A phenylalanine on a helix, with greasy neighbours and a charged fringe, is the centrepiece of this site. It belongs to the allosteric (dimerisation) domain of a 2-isopropylmalate synthase, LeuA, from Chitinophagaceae; the enzyme family catalyses the first committed step of leucine biosynthesis. The binder is a nanobody. Structures and effects on binding alike are computed here, and none of them has been measured.

Target sequence: MKNSYLMHIDEQTTQGIPLEDISFLSSFKANLLEELLEEISVVEVTLSNPGSNEVAALIKVGAQSGEYTGYSVAIRWEAAIAKAFESIRYHIDLIANSPVKENIN

Starting nanobody: QVQLQESGGGLVQAGGSLRLSCAVSGITLRILDVYWYRQAPGKQRELVAIIDTGSNTSYADSAKGRFTISRDNTKNTVYLQMDNLKPEDTAVYYCNALRGTDTYWGQGTQVTVSS

In silico complex, binder last:
């Protein structure tokens, strides 16, 4: 990790997914959010099995503007993480297009 | 029908170079995140390079400075340029593409680096 934020990973699946690969993909996705969010301080990644052969990814990103949460379920852990980050990006885009949420510091 | 076909593997001396290709058919590359993985015999598969739909890239520490991932949307192909190859790079290399929760895999291409 070489970013200005802390990455916390909680791998709870039965698949034994390498922590290095989880960190690699999650850091890639989180670094893209730095283009949209100021002062990301923490990224939390939780992978679990919600039943069957699926992986659930719960992502929490703490930034200057607040906390963002993304959640997704997929058969592949890569897809679960990617989609969870995509839902965070979608939420940020919704906030950016809302006039009542504009802040000037 | 979506298909990913890797090519460009082979035998190379240490210090040499190879360029792998992942040709995509049945879906436009423009909407895909693409990952290169590798797996050596008896070892766990590992992620080595990422390129997203916006052409943002990232590399595993073992690949930084030696590998370059790129995409050509007009040829519907992703490339992995591998320079300064080492015996430790010997593995089957797979491309994997992601569209939301849909995933697609190639069959892999063997890279063998002799000392």
């Amino acid at each position: 990790m070489k970013n200005s934020y802390l990455m916390h990973i909680d791998e709870q699946t039965t698949q034994g997914i390498p922590l290095e690969d989880i960190s690699f993909l999650s850091s890639f996705k989180a670094n893209l959010l730095e283009e949209l969010l100021e002062e990301i301080s923490v990224v939390e990644v939780t992978l679990s099995n919600p039943g069957s052969n699926e992986v659930a990814a719960l992502i929490k990103v703490g930034a200057q503007s607040g906390e963002y949460t993304g959640y997704s379920v997929a058969i592949r852990w890569e897809a679960a993480i990617a989609k969870a980050f995509e839902s965070i990006r979608y939420h940020i885009d919704l906030i950016a297009n809302s006039p009542v949420k504009e802040n000037i510091n | 029908q979506v298909q990913l076909q890797e090519s460009g593997g082979g035998l190379v001396q240490a210090g040499g170079s190879l360029r792998l290709s992942c040709a995509v058919s049945g879906i436009t590359l423009r909407i895909l995140d693409v990952y290169w993985y590798r797996q050596a015999p008896g070892k766990q598969r590992e992620l080595v390079a990422i390129i997203d739909t916006g052409s943002n890239t990232s590399y595993a520490d073992s690949a930084k400075g030696r590998f370059t991932i790129s995409r050509d949307n007009t040829k519907n192909t992703v490339y992995l340029q591998m320079d300064n190859l080492k015996p430790e790079d010997t593995a089957v290399y797979y491309c994997n593409a992601l569209r939301g929760t849909d995933t697609y895999w190639g069959q892999g291409t063997q890279v063998t680096v002799s000392s």

Numbering runs sequentially along each chain, so nanobody positions do not follow antibody schemes. The phenylalanine is target F28, which shares its helix with F24, L25, K29 and L32. A second helix supplies E78, A79, A82 and K83, with V73, A74 and R76 just before it. In the starting model, I50, D52, N56 and S58 of the binder's CDR2 all pack on F28. CDR1 contributes D33, which forms a salt bridge with K29, and Y35, which packs on L25 and E78. CDR3 lies over the second helix, with L98 on A79 and T101 on A74. The substitutions below are each made on the best design so far, which at first is this starting nanobody.

The first variant carries G100→W + T101→F, both in CDR3. G100 makes only marginal contact with target A79 and K83, while T101 packs on A74. Engagement of the target by this variant is predicted to wane severely, and the starting design is kept. The model settles on no reliable placement, so the new contacts cannot be read. Two large aromatic side chains may simply be too bulky for this stretch of the loop.

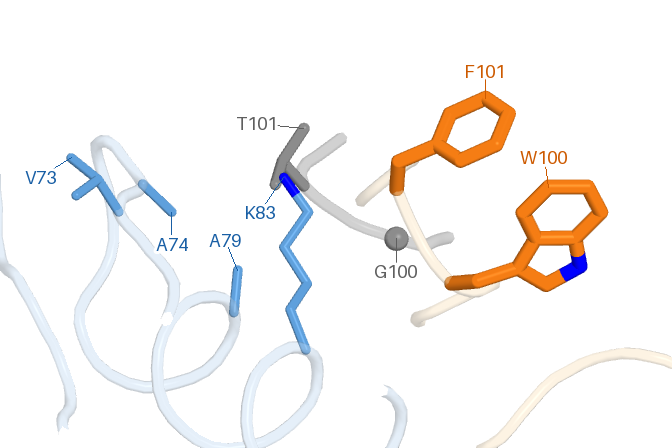
Close-up of T101→F and G100→W near target V73, A74, A79 and K83, with old side chains gray, new ones orange and target residues blue. Throughout, dashed lines are the polar contacts of just the one model drawn; some don't hold up in repeat predictions, and the text doesn't count them.

The next variant combines D33→E in CDR1 with G100→E + T101→D in CDR3. D33 pairs with target K29, G100 grazes A79 and K83, and T101 sits on A74. The predicted outcome is a gain of affinity, and all three substitutions are carried forward. E33 keeps the salt bridge with K29, E100 has only slight contact with A79, and D101 forms a new salt bridge with K83. Framework Y37 loses its packing on E78. The new charge pairing at K83 probably helps, although the three substitutions are not tested separately.

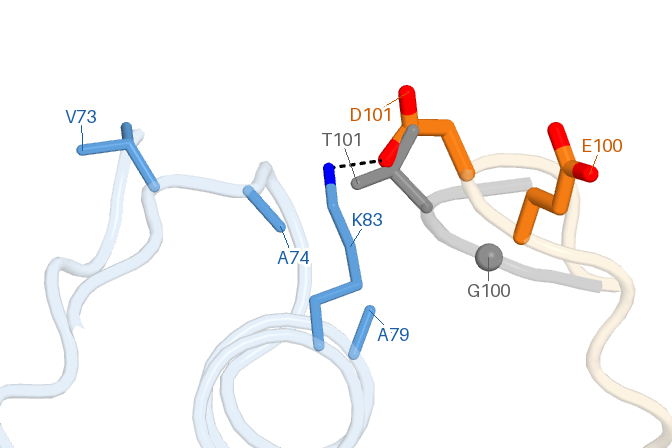
Close-up of T101→D and G100→E near target V73, A74, A79 and K83.

Y35→N + I50→R + S58→Y changes CDR1 and CDR2 together. Y35 now has light contact with target L25 and E78, I50 packs on F24, L25 and F28, and S58 packs on F24 and F28. For this variant, computed affinity decreases greatly relative to the best design so far, which stands. No dependable pose emerges. A likely contributor is R50, which brings a charge to a spot where isoleucine meets three hydrophobic side chains.

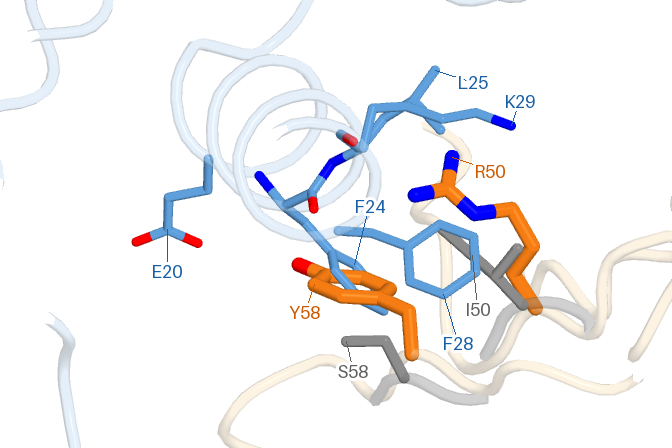
I50→R and S58→Y laid onto the earlier design's pose, near target E20, F24, L25, F28 and K29.

A smaller change at the same centre is Y35→E + I50→V. The tyrosine lightly touches target L25 and E78; the isoleucine covers F24, L25 and F28. Checked in silico, this looks like a large downgrade, and the substitutions are dropped. The binding mode is again unresolved. E35 would place a negative charge near the like-charged E78, which may contribute, but the effect of V50 cannot be separated from it.

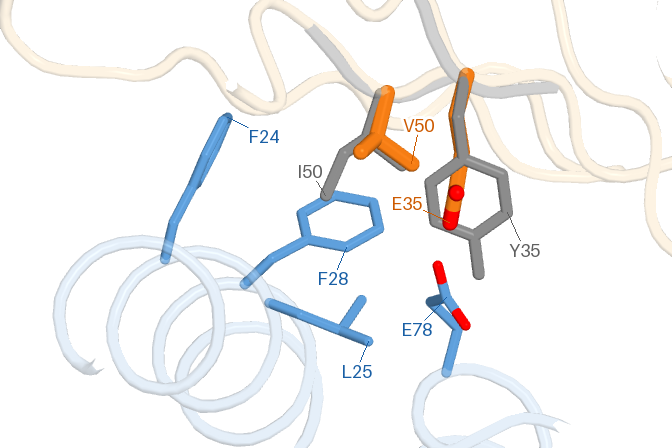
I50→V and Y35→E laid onto the earlier design's pose, near target F24, L25, F28 and E78.

Y59→K + N96→R adds two positive charges, one in CDR2 and one in CDR3. Y59 brushes target F24, and N96 brushes R76. With both in place, the binder is predicted to bind the target worse, so neither is kept. K59 still only brushes F24. R96 gains a salt bridge with E78 but also lies close to R76, while framework W105 loses its packing on R76. Repulsion between the two arginines may offset the new attraction.

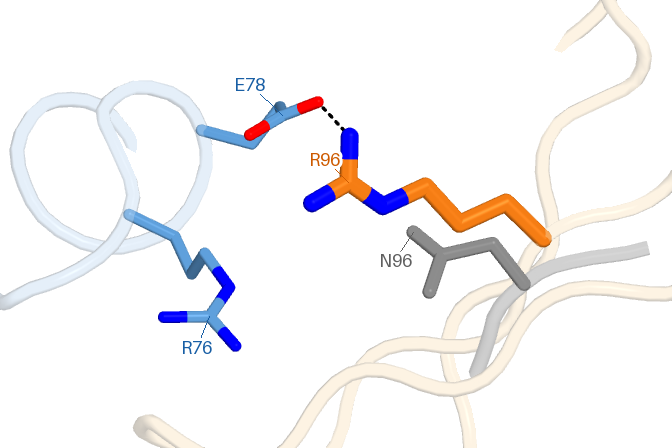
Close-up of N96→R near target R76 and E78.

S58→R + L98→F enlarges one side chain in CDR2 and one in CDR3. S58 packs on target F24 and F28, and L98 packs on A79. Predicted binding is far down against the best design so far, which remains in place. Yet R58 keeps both phenylalanines and adds packing and a hydrogen bond at S27, while F98 reaches A82 as well as A79. Framework A60 loses its packing on F24. The added contacts do not explain the drop; added bulk may disturb the fit.

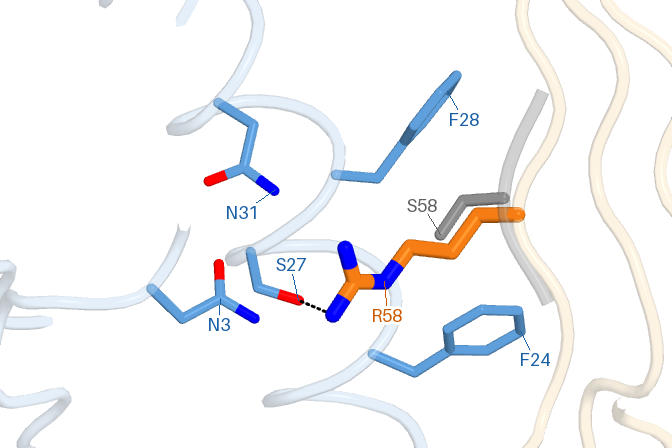
Close-up of S58→R near target N3, F24, S27, F28 and N31.

N56→V + L98→Y + D101→Y replaces three side chains with different roles: N56 packs on target F28 and L32, L98 packs on A79, and D101 holds the salt bridge with K83. Engagement of the target is predicted to weaken greatly, and the variant is rejected. V56 retains only slight contact with F28 and L32. Y98 packs on A79 and A82, but Y101 merely skims V73, A74 and K83. The missing negative charge opposite K83 is a plausible part of the loss.

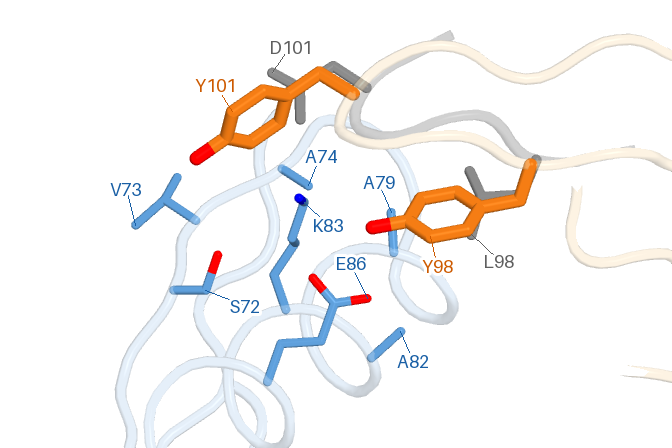
Close-up of L98→Y and D101→Y near target S72, V73, A74, A79, A82, K83 and E86.

I50→L + N56→L puts two leucines in CDR2. I50 covers target F24, L25 and F28, while N56 packs on F28 and L32. The predicted outcome is a large loss of affinity, leaving the best design so far unchanged. The model offers no trustworthy placement. Leucine is as hydrophobic as isoleucine, so greasiness alone does not seem to satisfy position 50; side-chain shape may matter too.

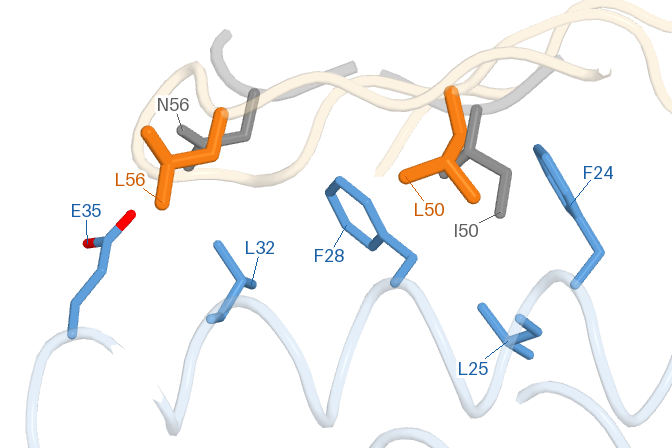
Close-up of I50→L and N56→L near target F24, L25, F28, L32 and E35.

Y59→R + N96→R revisits the earlier charged pair with arginine, not lysine, at position 59. Y59 and N96 have their same slight contacts, with target F24 and R76 respectively. Computed affinity matches that of the best design so far, and the substitutions are not adopted. R59 still brushes F24. R96 forms the salt bridge with E78 and packs on R76 despite the like charge. Since only residue 59 differs between the two variants, arginine is predicted to suit that position better than lysine here, though its own contacts do not show why.

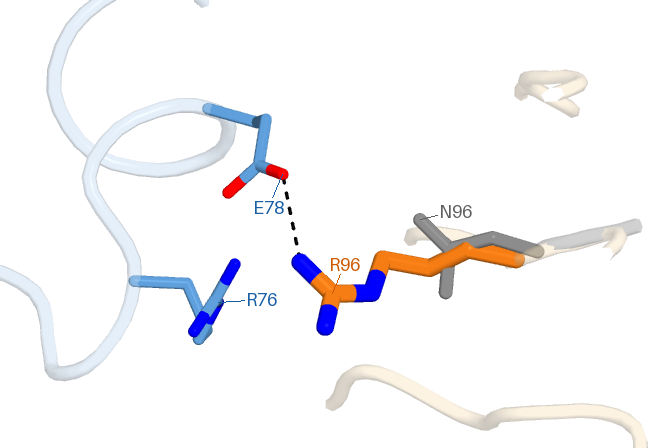
Close-up of N96→R near target R76 and E78.

E33→D + Y35→N + D52→E makes one acid shorter, another longer, and removes an aromatic ring. E33 pairs with target K29, Y35 lightly touches L25 and E78, and D52 packs on F28. Checked in silico, the variant looks like a large downgrade and goes no further. Its pose is unresolved. D33 formed the K29 salt bridge in the starting design, so the shorter acid is not an obvious culprit; losing the Y35 ring may matter more.

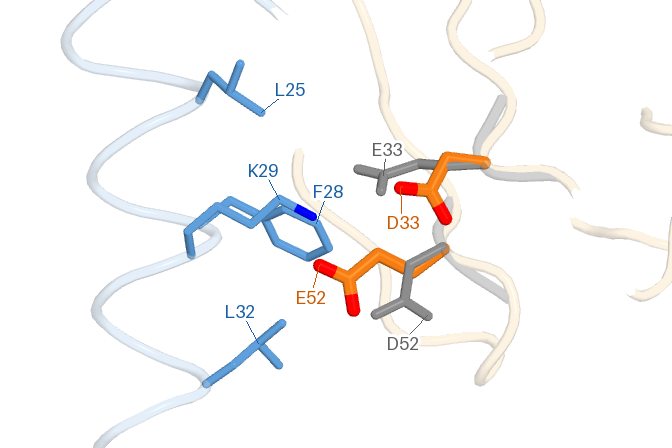
D52→E and E33→D laid onto the earlier design's pose, near target L25, F28, K29 and L32.

S58→T + Y59→R + L98→Q alters two neighbours in CDR2 and one residue in CDR3. S58 packs on target F24 and F28, Y59 grazes F24, and L98 packs on A79. The variant is predicted to bind the target worse, and it is set aside. T58 and R59 preserve the old contacts, whereas Q98 has only light contact with R76, E78 and A79. The contacts therefore point towards position 98, where a polar side chain probably packs less well on alanine.

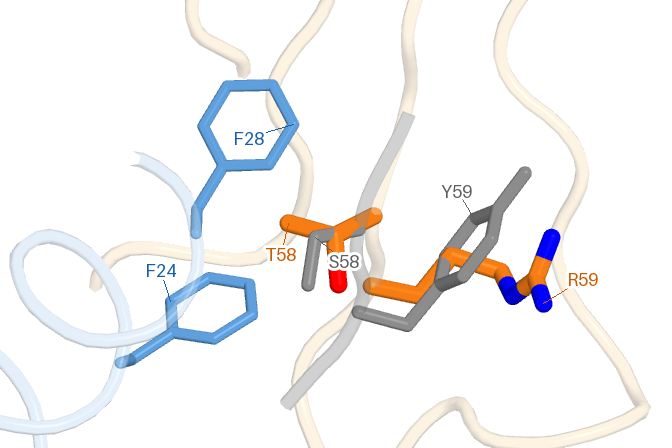
Close-up of S58→T and Y59→R near target F24 and F28.

Y35→I + I50→V + N56→S trims three contact residues. Y35 lightly touches target L25 and E78, I50 packs on F24, L25 and F28, and N56 packs on F28 and L32. Predicted binding falls far below that of the best design so far, which is retained. I35 and V50 both lose L25, and S56 loses L32. Packing by Q44 on P18 and by A60 on F24 also disappears. Smaller side chains probably cover the hydrophobic helix less completely.

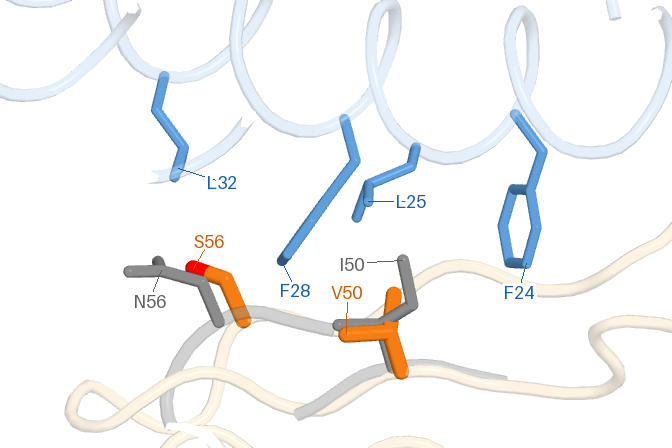
Close-up of I50→V and N56→S near target F24, L25, F28 and L32.

E33→Q + N56→F + S58→K removes a charge from CDR1 and enlarges two CDR2 side chains. E33 forms the salt bridge with target K29, N56 packs on F28 and L32, and S58 packs on F24 and F28. Engagement of the target is predicted to drop steeply, so nothing is carried forward. No reliable pose is available. Q33 cannot supply the negative charge that pairs with K29, a likely but unisolated contribution.

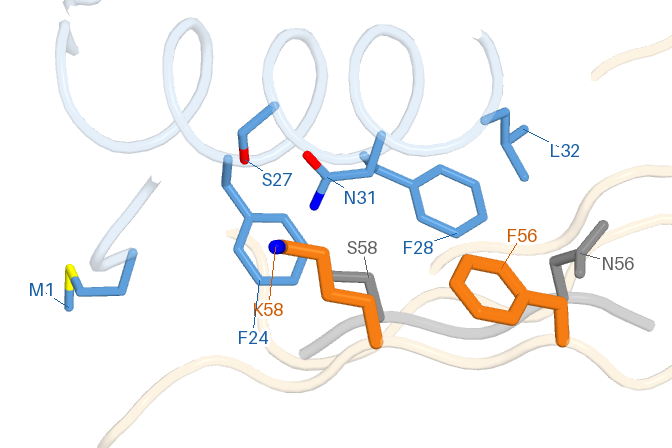
Close-up of S58→K and N56→F near target M1, F24, S27, F28, N31 and L32.

I50→L + N56→V + Y59→F is a more conservative CDR2 set. I50 packs on target F24, L25 and F28, N56 on F28 and L32, and Y59 grazes F24. The predicted outcome is a large loss of affinity, and the previous residues stay. V56 and F59 preserve their contacts, but L50 now packs only on F28. The lost coverage of F24 and L25 suggests that leucine's different shape fits poorly at position 50.

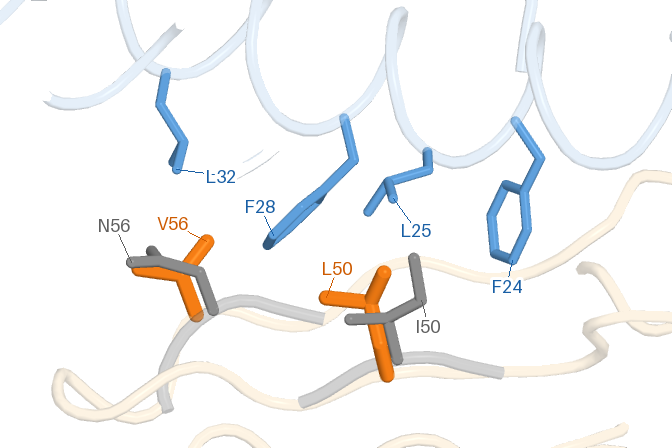
Close-up of I50→L and N56→V near target F24, L25, F28 and L32.

T57→R + Y59→L + E100→G pairs two CDR2 substitutions with a return to glycine in CDR3. T57 brushes target F28, Y59 brushes F24, and E100 brushes A79. Computed affinity increases relative to the best design so far, and all three are carried forward. R57 and L59 contact the target as lightly as before. G100 lies near A79 and K83, and D101 adds packing on K83 to its salt bridge. The smaller G100 may give D101 more freedom, but the three effects are not separated.

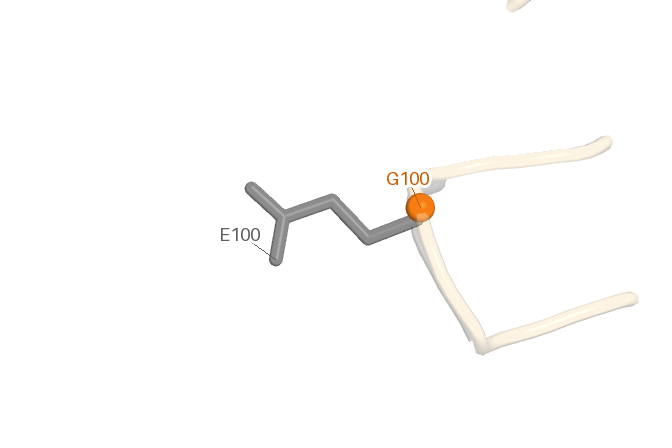
Close-up of E100→G, with no target residue near enough to be drawn.

S58→G + N96→F removes a side chain from CDR2 and adds an aromatic one to CDR3. S58 packs on target F24 and F28; N96 now has no steady contact with the target. Checked in silico, the pair looks like an upgrade and becomes part of the best design so far. G58 only skims the two phenylalanines, while F96 packs on E78. The visible gain in contact is thus at F96, probably because its large ring offers more surface, though G58 may contribute as well.

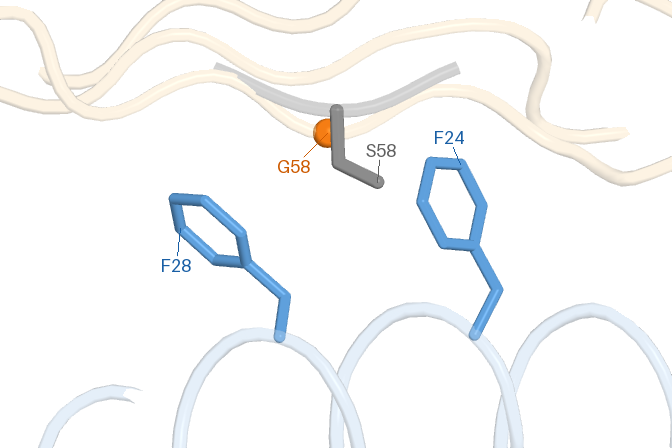
Close-up of S58→G near target F24 and F28.

L59→Q + F96→K + L98→Q makes three hydrophobic positions polar or charged. L59 grazes target F24, F96 packs on E78, and L98 packs on A79. The variant is predicted to bind the target much worse, and it is discarded. K96 forms a salt bridge with E78, but Q98 only lightly touches E78 and A79. Packing by Y35 on L25, D101 on K83 and T103 on R76 is also lost. One new charge pair apparently does not repay the lost packing.

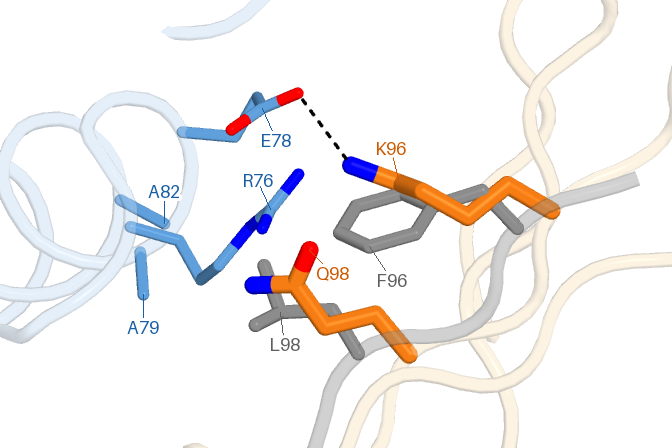
Close-up of L98→Q and F96→K near target R76, E78, A79 and A82.

F96→N + L98→F + D101→S changes three CDR3 contacts at once. F96 packs on target E78, L98 packs on A79, and D101 both packs on K83 and forms a salt bridge with it. Predicted binding is far down against the best design so far, so the substitutions are not kept. N96 merely skims R76 and S101 skims K83, although F98 packs on E78, A79 and A82 and W105 regains R76. Neutral S101 cannot replace the charge pairing, which probably contributes to the loss.

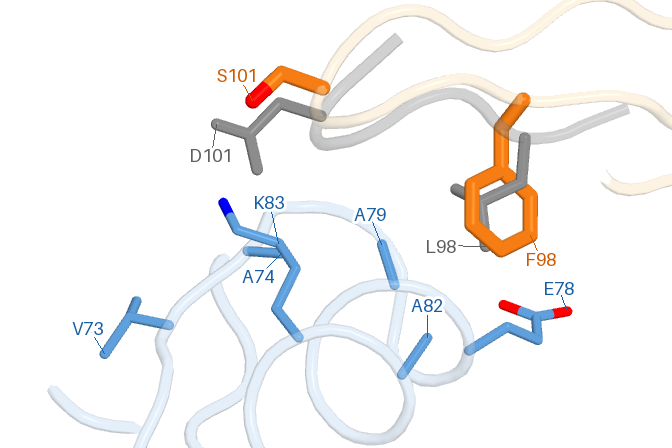
Close-up of L98→F and D101→S near target V73, A74, E78, A79, A82 and K83.

R57→H + G58→Y + L59→Q alters three consecutive CDR2 residues. R57 lightly touches target F28, G58 lightly touches F24 and F28, and L59 grazes F24. Engagement of the target is predicted to wane, and the earlier residues remain. H57 and Q59 keep their slight contacts, while Y58 packs on M1, F24, S27 and F28. This extra contact does not explain the poorer result, though a bulky residue at 58 may strain the fit.

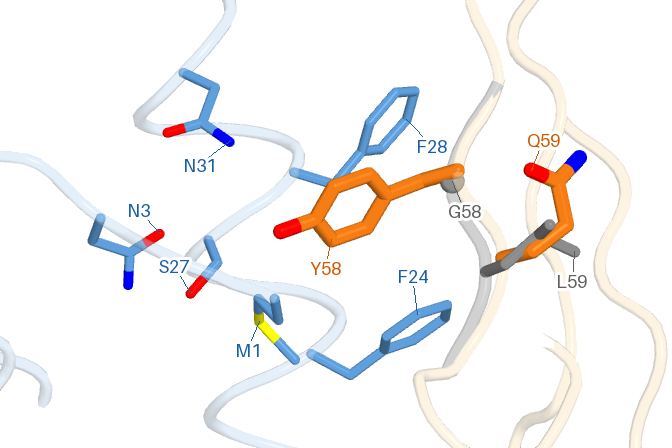
Close-up of G58→Y and L59→Q near target M1, N3, F24, S27, F28 and N31.

The overall best is the design with F96 and G58, built on the earlier changes to E33, R57, L59 and D101, with glycine at position 100 as at the start. It is predicted to bind far better than the starting nanobody, and its modelled interface is confident.

Best design: QVQLQESGGGLVQAGGSLRLSCAVSGITLRILEVYWYRQAPGKQRELVAIIDTGSNRGLADSAKGRFTISRDNTKNTVYLQMDNLKPEDTAVYYCFALRGDDTYWGQGTQVTVSS

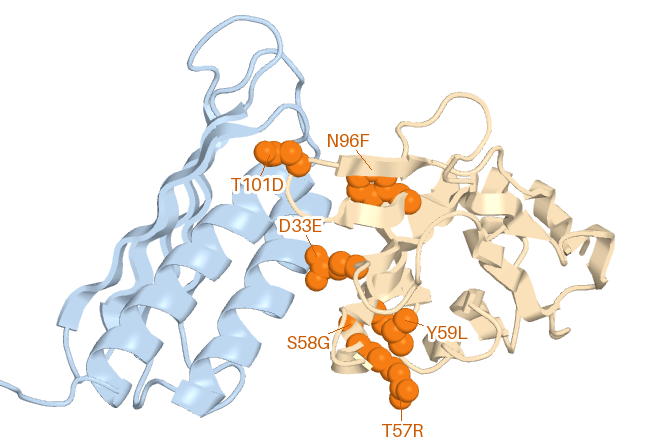
The whole final complex, with the target pale blue, the binder pale orange, and side chains that differ from the start shown as orange spheres.

The predictions favor a binder that covers the hydrophobic helix and matches the charges around it. I50 is the central greasy contact, packing on target F24, L25 and F28. Arginine, valine and leucine there all appear in much poorer variants, always alongside other changes, so keeping isoleucine is the cautious choice. N56, beside F28 and L32, also has no successful replacement among valine, leucine, serine and phenylalanine. Y35 is best left aromatic, since asparagine, glutamate and isoleucine all accompany large predicted losses.

At the charged fringe, an acid at position 33 suits K29, and D101 suits K83. Aspartate and glutamate can both pair with K29, whereas the variant with neutral glutamine fares much worse. Tyrosine or serine in place of D101 also accompanies large losses, again in combination. Position 98 favors leucine over A79: glutamine, phenylalanine and tyrosine all appear in poorer variants, even where the aromatic rings gain contacts. Position 96 favors phenylalanine against E78; arginine and lysine can form a salt bridge there without a predicted gain.

Position 58 seems to want something small. Glycine appears in an improved variant, while threonine, arginine, lysine and tyrosine appear in poorer ones. What to avoid, then, is charge or a changed shape at the I50 contact, loss of the acids facing K29 and K83, and bulk at position 58 added merely to collect contacts. Most of these substitutions were tested in groups, so each lesson is a predicted preference, not an isolated effect.